# Nanobody mutations against holo-[acyl-carrier-protein] synthase

The nanobody covers a stretch of β-strands on holo-[acyl-carrier-protein] synthase from Pseudomonadota, along with neighbouring helix and loop residues. All structures and binding effects described here are computed, not measured.

Target sequence: MIGTDIIDKRRIATLYQKHGQRLAEKILHPDELAQLPAQKDPVRYLALRWAAKEALGKAFGTGLRAPLVMPAICLSKNALGAPAFAPTIVVQTMQTARHIAQIHLSLSDEHDYAVAFVWCEAAR

Starting nanobody: QVQLVESGGGMVQPGGSLRLSCAASGFTFSSYAMSWVRRAPGKGPEWVSTIIPSGDKISYADSVKGRFTISRDNAKNTLYLQMNSLKPEDTALYYCARMYPSGSSYGRMHWGQGTQVTVSS

The predicted pose of the binder on its target:
């Protein structure tokens, strides 16, 4: 199962200007929110995570609705330093229920856009 | 019904070039961002490139930057991938895919059967 998403960073910039911390709290897991003050480009940080989380919801076939809300999803890095989803309770539960062996994430943010690609590798 | 049909694959030597096409039908092509995705033998799918509906904003995976060029012709409902300076690691089945809008609840990606690119001496 594959999910993709593309987000205009300028749209995120406008929303962040309007809503500030409230937007960040709707997008970010607490661990990600704790890192936000250290980000030199908070709009980029938010846009990449929003795109990644939307793509995960698409790959699971559910979209971003309870229990898979954006704050329940946390991005991290794998052993190779590449972006990955942290094994949070909601993500692990849904991964197990869907017989998914591994979740793969690709991210890019060129120009004004953040792009995410998620592939859920079936267990077998 | 949505259809995506890839073509233009083939066998080339390292350093060669190919141009892939994707004919789209069954939806308003000009309203969707489009992507190229590839699957190497024994590996999972890898995102290659994405182009927005207007065609003026483009993103590439680091592995293909400077060598591949994505484009679209909205009048012909066709997506393209120009691949230059091909390497053996570019050997894969190449798919075009329609991207779904952000915030949509979900079904599966629409993509074609793919076109094979083989880069070997």
């Amino acid at each position: 199962m594959i999910g993709t998403d593309i987000i205009d960073k300028r749209r995120i910039a406008t929303l962040y200007q309007k809503h500030g911390q409230r937007l960040a709290e709707k997008i970010l897991h607490p661990d990600e929110l704790a890192q936000l003050p250290a980000q030199k480009d908070p709009v980029r940080y938010l846009a990449l995570r929003w795109a990644a989380k939307e793509a995960l919801g698409k790959a699971f076939g559910t979209g971003l609705r309870a229990p898979l809300v954006m704050p329940a999803i946390c991005l991290s890095k794998n052993a190779l330093g590449a972006p990955a989803f942290a094994p949070t309770i909601v993500v692990q539960t849904m991964q197990t229920a869907r017989h998914i062996a591994q979740i793969h994430l690709s991210l890019s943010d060129e120009h004004d856009y953040a792009v995410a690609f998620v592939w859920c590798e079936a267990a077998r | 019904q949505v259809q995506l049909v890839e073509s233009g694959g083939g066998m080339v030597q390292p350093g060669g070039s190919l141009r892939l096409s994707c004919a789209a039908s069954g939806f308003t092509f000009s309203s969707y961002a489009m992507s190229w995705v590839r699957r190497a033998p024994g590996k999972g799918p890898e995102w290659v490139s994405t182009i927005i509906p207007s065609g003026d904003k483009i993103s590439y995976a680091d592995s293909v930057k400077g060598r591949f060029t994505i484009s679209r012709d909205n009048a012909k409902n066709t997506l393209y991938l120009q691949m230059n300076s091909l390497k053996p690691e570019d050997t894969a089945l190449y798919y075009c895919a329609r991207m779904y809008p952000s915030g949509s609840s979900y079904g599966r990606m629409h993509w074609g059967q793919g076109t094979q690119v083989t880069v070997s001496s």

Residues are numbered sequentially along each chain, not by an antibody scheme. Each mutant is made from the current lead, the best design so far, and compared with it.

## M99V

Met99 lies in the binder's third complementarity-determining region, CDR3. Its contacts are unknown, because the starting design cannot be placed reliably on the target. With valine here, the mutant ranks better and becomes the current lead.

Val99 rests against the target's strand residue Thr4. A compact, nonpolar side chain may fit this spot more easily than long, flexible methionine.

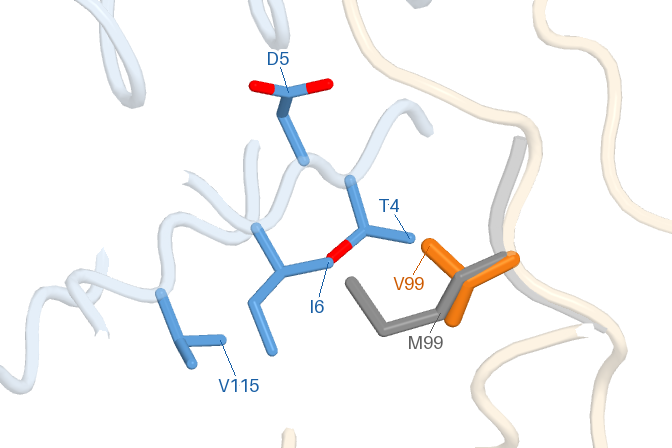
M99V, with the old side chain in gray, the new one in orange, and target Thr4, Asp5, Ile6 and Val115 in blue. These views use one predicted model apiece and draw its polar contacts as dashes; a bond that most other predictions lack is treated as absent in the text.

## Y100D

Next along CDR3, aspartate replaces Tyr100, whose backbone hydrogen-bonds to Lys58 on a target helix. This mutant ranks better, and Y100D is carried forward.

Asp100 makes the same backbone bond, so the contacts do not explain the gain. One possibility is that the bulky ring is a burden here.

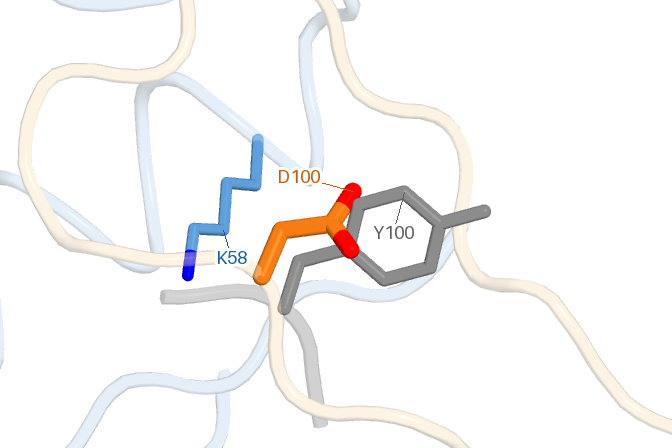
Y100D beside target Lys58.

## D100P

Asp100, with its backbone bond to target Lys58, now becomes proline. The ranking is about the same, and the current lead keeps aspartate.

Pro100 preserves the bond and also leans against target Lys58. Proline has no backbone NH, but its carbonyl can still accept a hydrogen bond. Since an uncharged residue does as well, aspartate's charge is probably not essential.

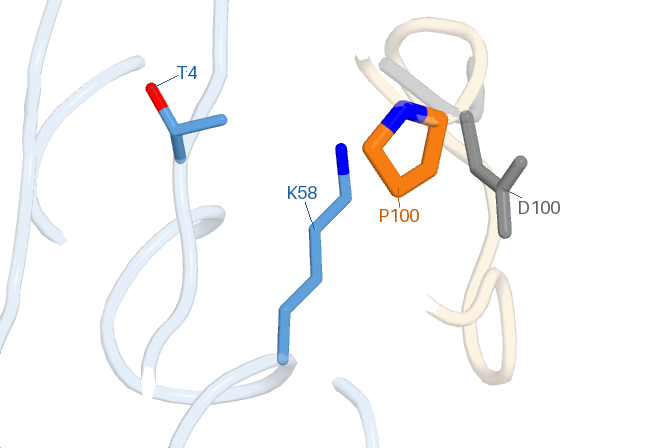
D100P next to target Lys58.

## K57G

In CDR2, Lys57 forms a salt bridge with target Asp112 and lies against target Tyr113. Glycine removes the side chain altogether. The mutant ranks far better and takes over as the current lead.

Gly57 has no salt bridge and only grazes target Tyr113, so the contacts alone cannot account for this. Glycine may relieve crowding or allow a more favorable loop shape. An exposed salt bridge can also be worth little, because both charges give up water to form it.

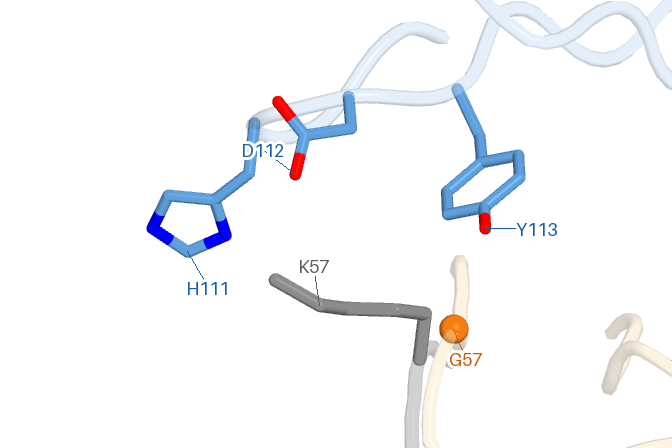
K57G with target His111, Asp112 and Tyr113.

## S102Y

Ser102 in CDR3 hydrogen-bonds to the target's strand residue Asp5 and touches its helix residue Glu54. A tyrosine in its place ranks far worse.

Tyr102 contacts target Ile7 and Glu54, and binder Tyr60 gains a backbone hydrogen bond to target Ser108, but serine's bond to Asp5 is gone. The large ring probably suits this polar site poorly, despite the added contacts.

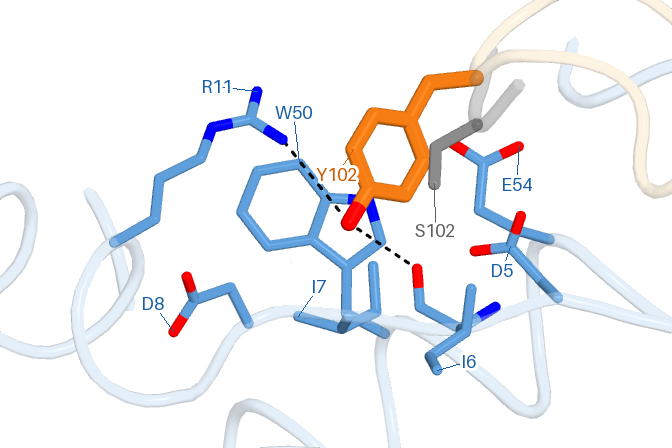
S102Y among target residues including Asp5, Ile7, Trp50 and Glu54.

## S102K

Lysine at the same position puts a positive charge where serine meets the target's acidic Asp5 and Glu54. The result ranks worse than the current lead.

Lys102 finds no lasting partner. Binder Gly103 loses its backbone bond to target Glu54, although binder Met109 picks up target Gly3. Complementary charge seems of little use when a long side chain unsettles the loop.

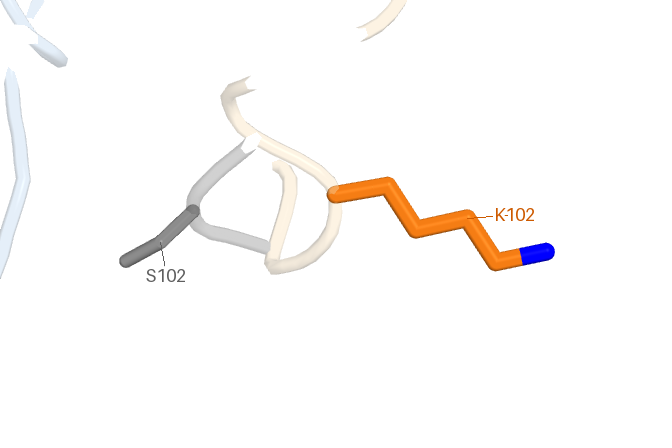
S102K, with the old binder laid onto the new pose and no target residue near enough to draw.

## M109L

Further along CDR3, Met109 sits against the target's strand residues Ile2 and Thr4. Swapping it for leucine leaves the ranking essentially unchanged, so methionine stays.

Leu109 touches only target Ile2. This suggests that nonpolar contact with Ile2 is the position's main job, and that reaching Thr4 is optional.

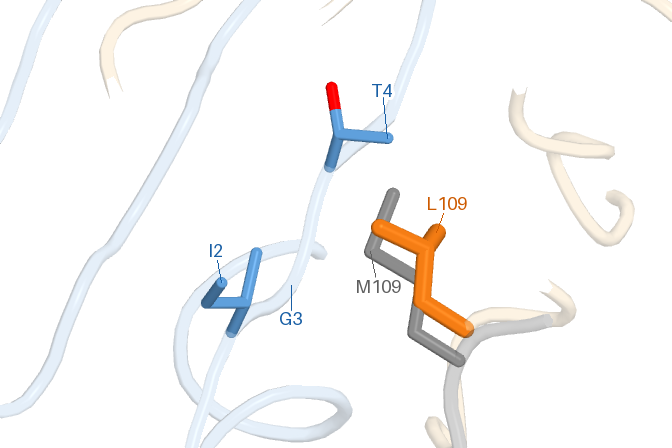
M109L near target Ile2, Gly3 and Thr4.

## T50M

This mutation lengthens CDR2's Thr50, which contacts target Val115, to methionine. It ranks worse and is set aside.

Met50 reaches target Thr4 and Ile6 as well as Val115. Touching more residues need not mean fitting better: the longer chain may crowd the strands, and holding it still costs conformational freedom.

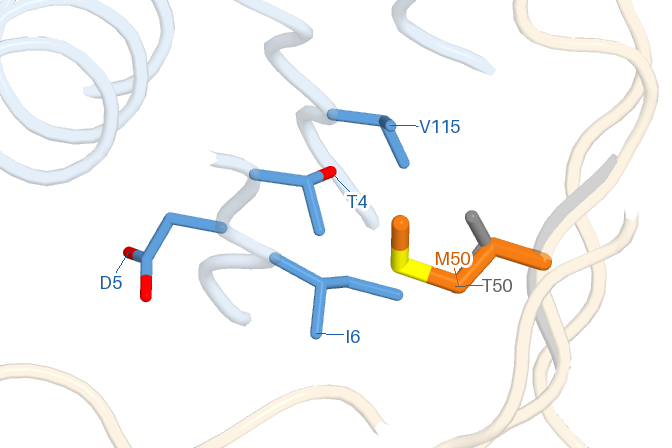
T50M with target Thr4, Asp5, Ile6 and Val115.

## I52L

Ile52, also in CDR2, rests against target Tyr113. Its isomer leucine ranks worse.

Leu52 keeps that contact and adds target Ile6, so no lost partner explains the drop. Shape is the likelier cause, since isoleucine branches closer to the backbone and may sit more comfortably beside the target's ring.

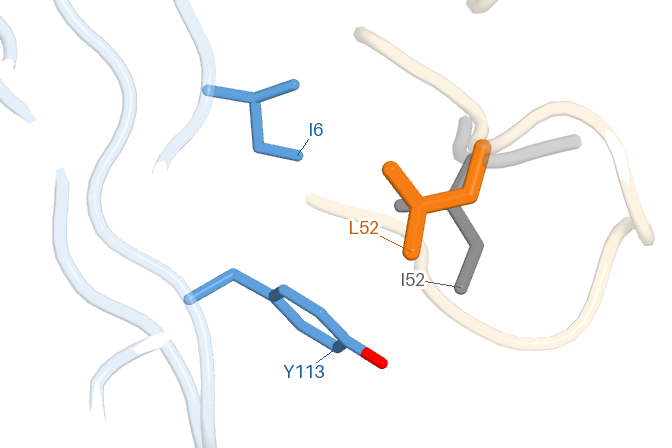
I52L beside target Ile6 and Tyr113.

## P101Q

Glutamine replaces CDR3's Pro101, which makes only glancing contact with target Asp5 and Lys58. The mutant ranks worse, leaving proline in place.

Gln101 brushes target Asp5 alone. So small a change in contacts explains little. Proline restricts the backbone, and it may help by holding its neighbours in position for their hydrogen bonds.

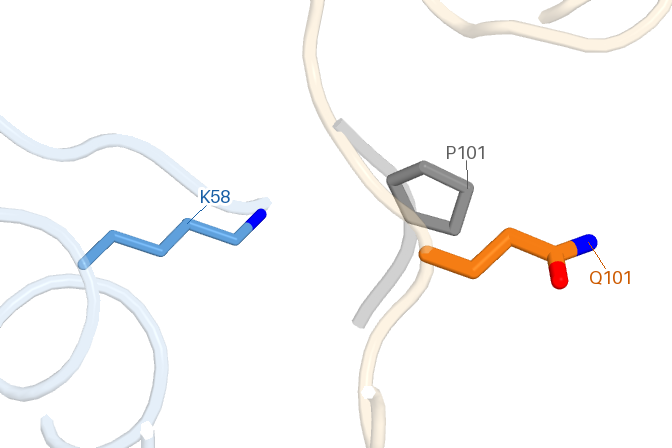
P101Q near target Lys58.

## M109N

Here polar asparagine takes the place of binder Met109, which lies against target Ile2 and Thr4. Compared with the current lead, it ranks worse.

Asn109 scarcely reaches target Ile2 and misses Thr4. Leucine also gives up Thr4, without penalty, so the likely cost is the weakened hydrophobic contact with Ile2.

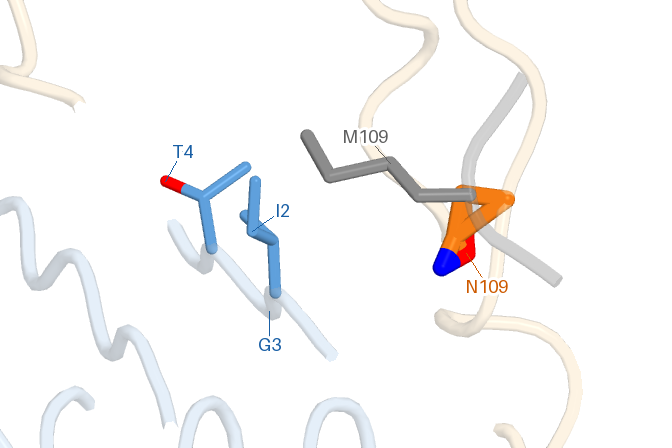
M109N with target Ile2, Gly3 and Thr4.

## S102A

Alanine strips the hydroxyl from binder Ser102, which bonds to target Asp5 and touches Glu54. This mutant ranks worse, and serine is retained.

Ala102 still contacts target Glu54, and binder Tyr60 gains a backbone bond to target Ser108, but the side-chain bond to Asp5 disappears. Because alanine adds no bulk, it points more directly than tyrosine or lysine to the value of serine's hydroxyl.

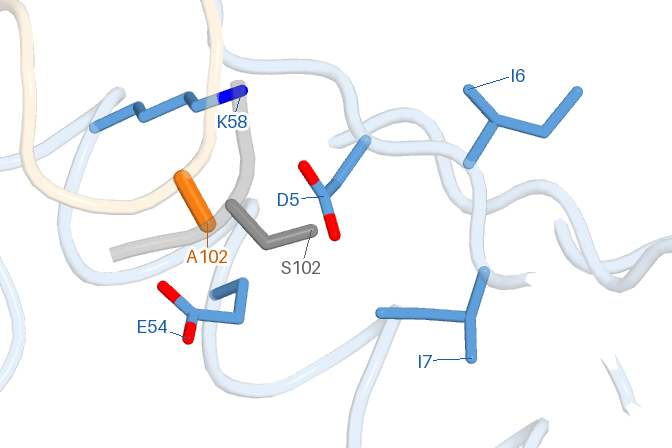
S102A among target Asp5, Ile6, Ile7, Glu54 and Lys58.

## M109F

Binder Met109, in contact with target Ile2 and Thr4, is changed to phenylalanine. The mutant ranks better, so M109F joins the current lead.

Like leucine, Phe109 contacts only target Ile2, so its advantage does not come from an extra partner. A broad, rigid ring may cover that hydrophobic side chain more completely.

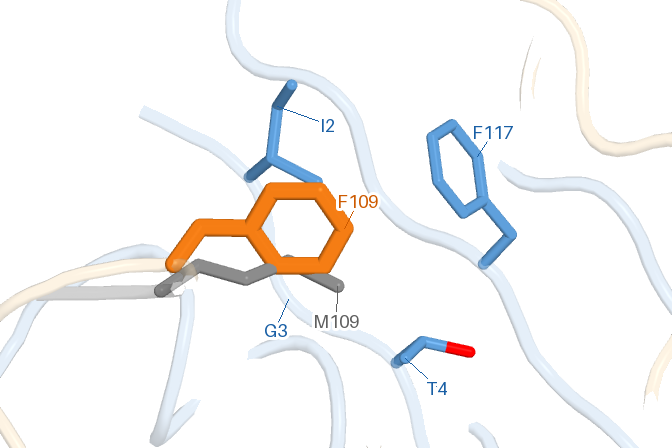
M109F near target Ile2, Gly3, Thr4 and Phe117.

## I52Y

Tyrosine replaces binder Ile52, the CDR2 residue lying against target Tyr113. This design ranks far worse.

Tyr52 contacts target Ile6 and Tyr113, while binder Asp56 gains a hydrogen bond to Tyr113. As with leucine, extra contacts accompany a poorer result. The site appears to prefer isoleucine's shape, from which a bulky ring departs even further.

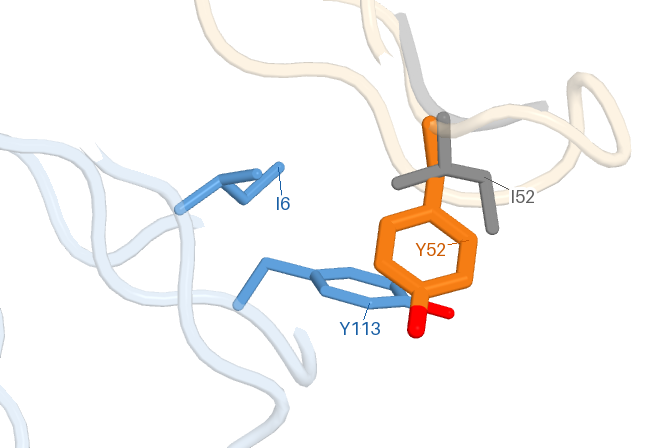
I52Y next to target Ile6 and Tyr113.

## V99T

Binder Val99 sits against target Thr4, and threonine exchanges one of its methyl groups for a hydroxyl. The mutant ranks far worse.

Thr99 still touches target Thr4. With shape and partner nearly unchanged, polarity is the probable cause: the hydroxyl may be shielded from water without a hydrogen bond to compensate.

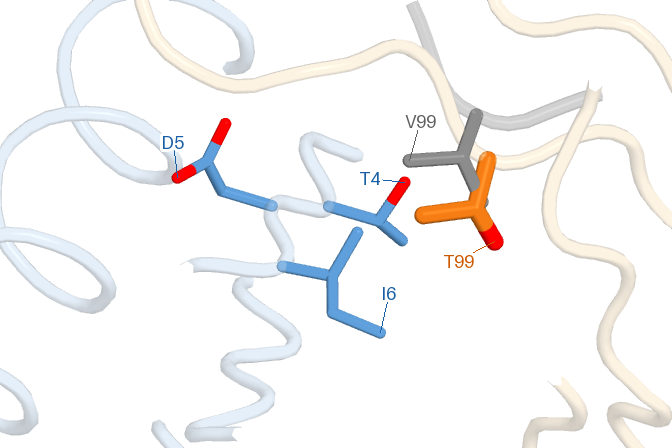
V99T with target Thr4, Asp5 and Ile6.

## V99L

Leucine keeps binder position 99 nonpolar but adds a carbon where valine meets target Thr4. It ranks far worse, and valine remains.

Leu99 maintains that contact. Elsewhere, binder Phe109 reaches target Thr4, and the backbones of binder Ser105 and target Gly63 form a hydrogen bond. However, binder Ser102 loses its backbone bond to target Asp5. The larger side chain probably shifts CDR3, consistent with valine also outranking methionine.

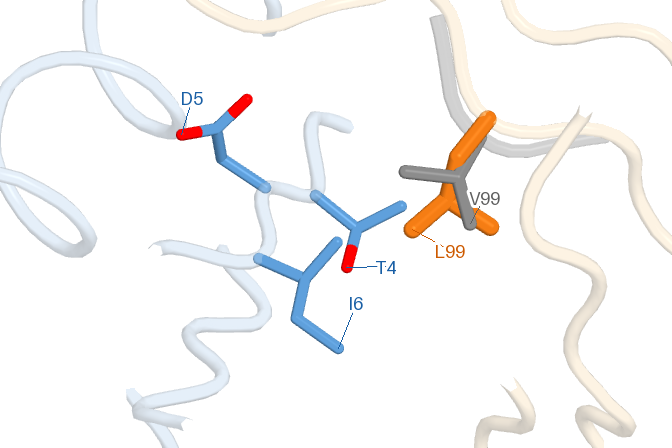
V99L beside target Thr4, Asp5 and Ile6.

## K57G, M99V, Y100D and M109F together

The best design in the series carries these four mutations. It ranks far better than the start, and its interface is predicted with confidence.

Final nanobody: QVQLVESGGGMVQPGGSLRLSCAASGFTFSSYAMSWVRRAPGKGPEWVSTIIPSGDGISYADSVKGRFTISRDNAKNTLYLQMNSLKPEDTALYYCARVDPSGSSYGRFHWGQGTQVTVSS

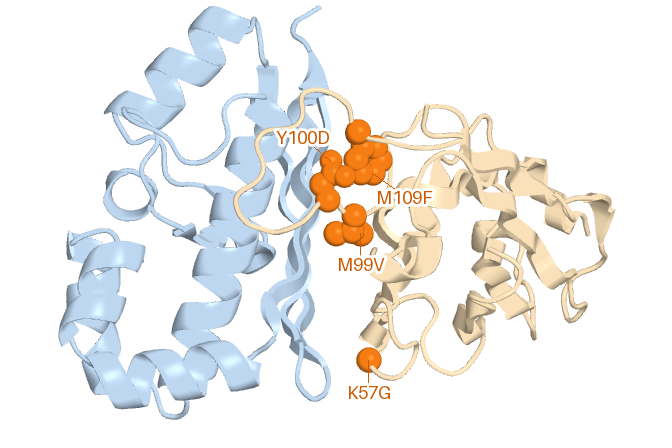
The whole final complex, with the target in pale blue, the binder in pale orange, and the side chains that differ from the start as orange spheres.

## What this target wants from a binder

The predictions favor nonpolar cover for the target's strands, much of it supplied by the nanobody framework. Binder Val37, Pro45 and Trp47 gather around target Phe117. Pro45 also meets target Ile2 and Trp119, Trp47 meets target Ser108 and Val115, and binder Trp111 lies against target Ile2. Target Glu110 takes a backbone hydrogen bond from binder Tyr60 and a salt bridge from binder Lys65. These framework positions are not varied here, so their tolerance is unknown.

In CDR3, the predictions favor small, nonpolar valine at 99 against target Thr4, and a large hydrophobic residue at 109 against target Ile2, with phenylalanine the best of those tried. Binder residues 100 to 103 use their backbone to hydrogen-bond with target Lys58, Asp5 and Glu54. That stretch does best with aspartate or proline at 100, proline at 101, and serine at 102, whose hydroxyl also bonds to target Asp5.

In CDR2, the modelled preference is for β-branched Thr50 and Ile52, against target Val115 and Tyr113 respectively, and for glycine over lysine at 57.

For predicted binding, the changes to avoid are extra bulk at binder positions 50, 52, 99 and 102, polar side chains at 99 and 109, and loss of Pro101 or the Ser102 hydroxyl. Added contacts and opposite charges are poor guides by themselves: on this surface, the predictions favor side chains whose size, shape and polarity match the spot.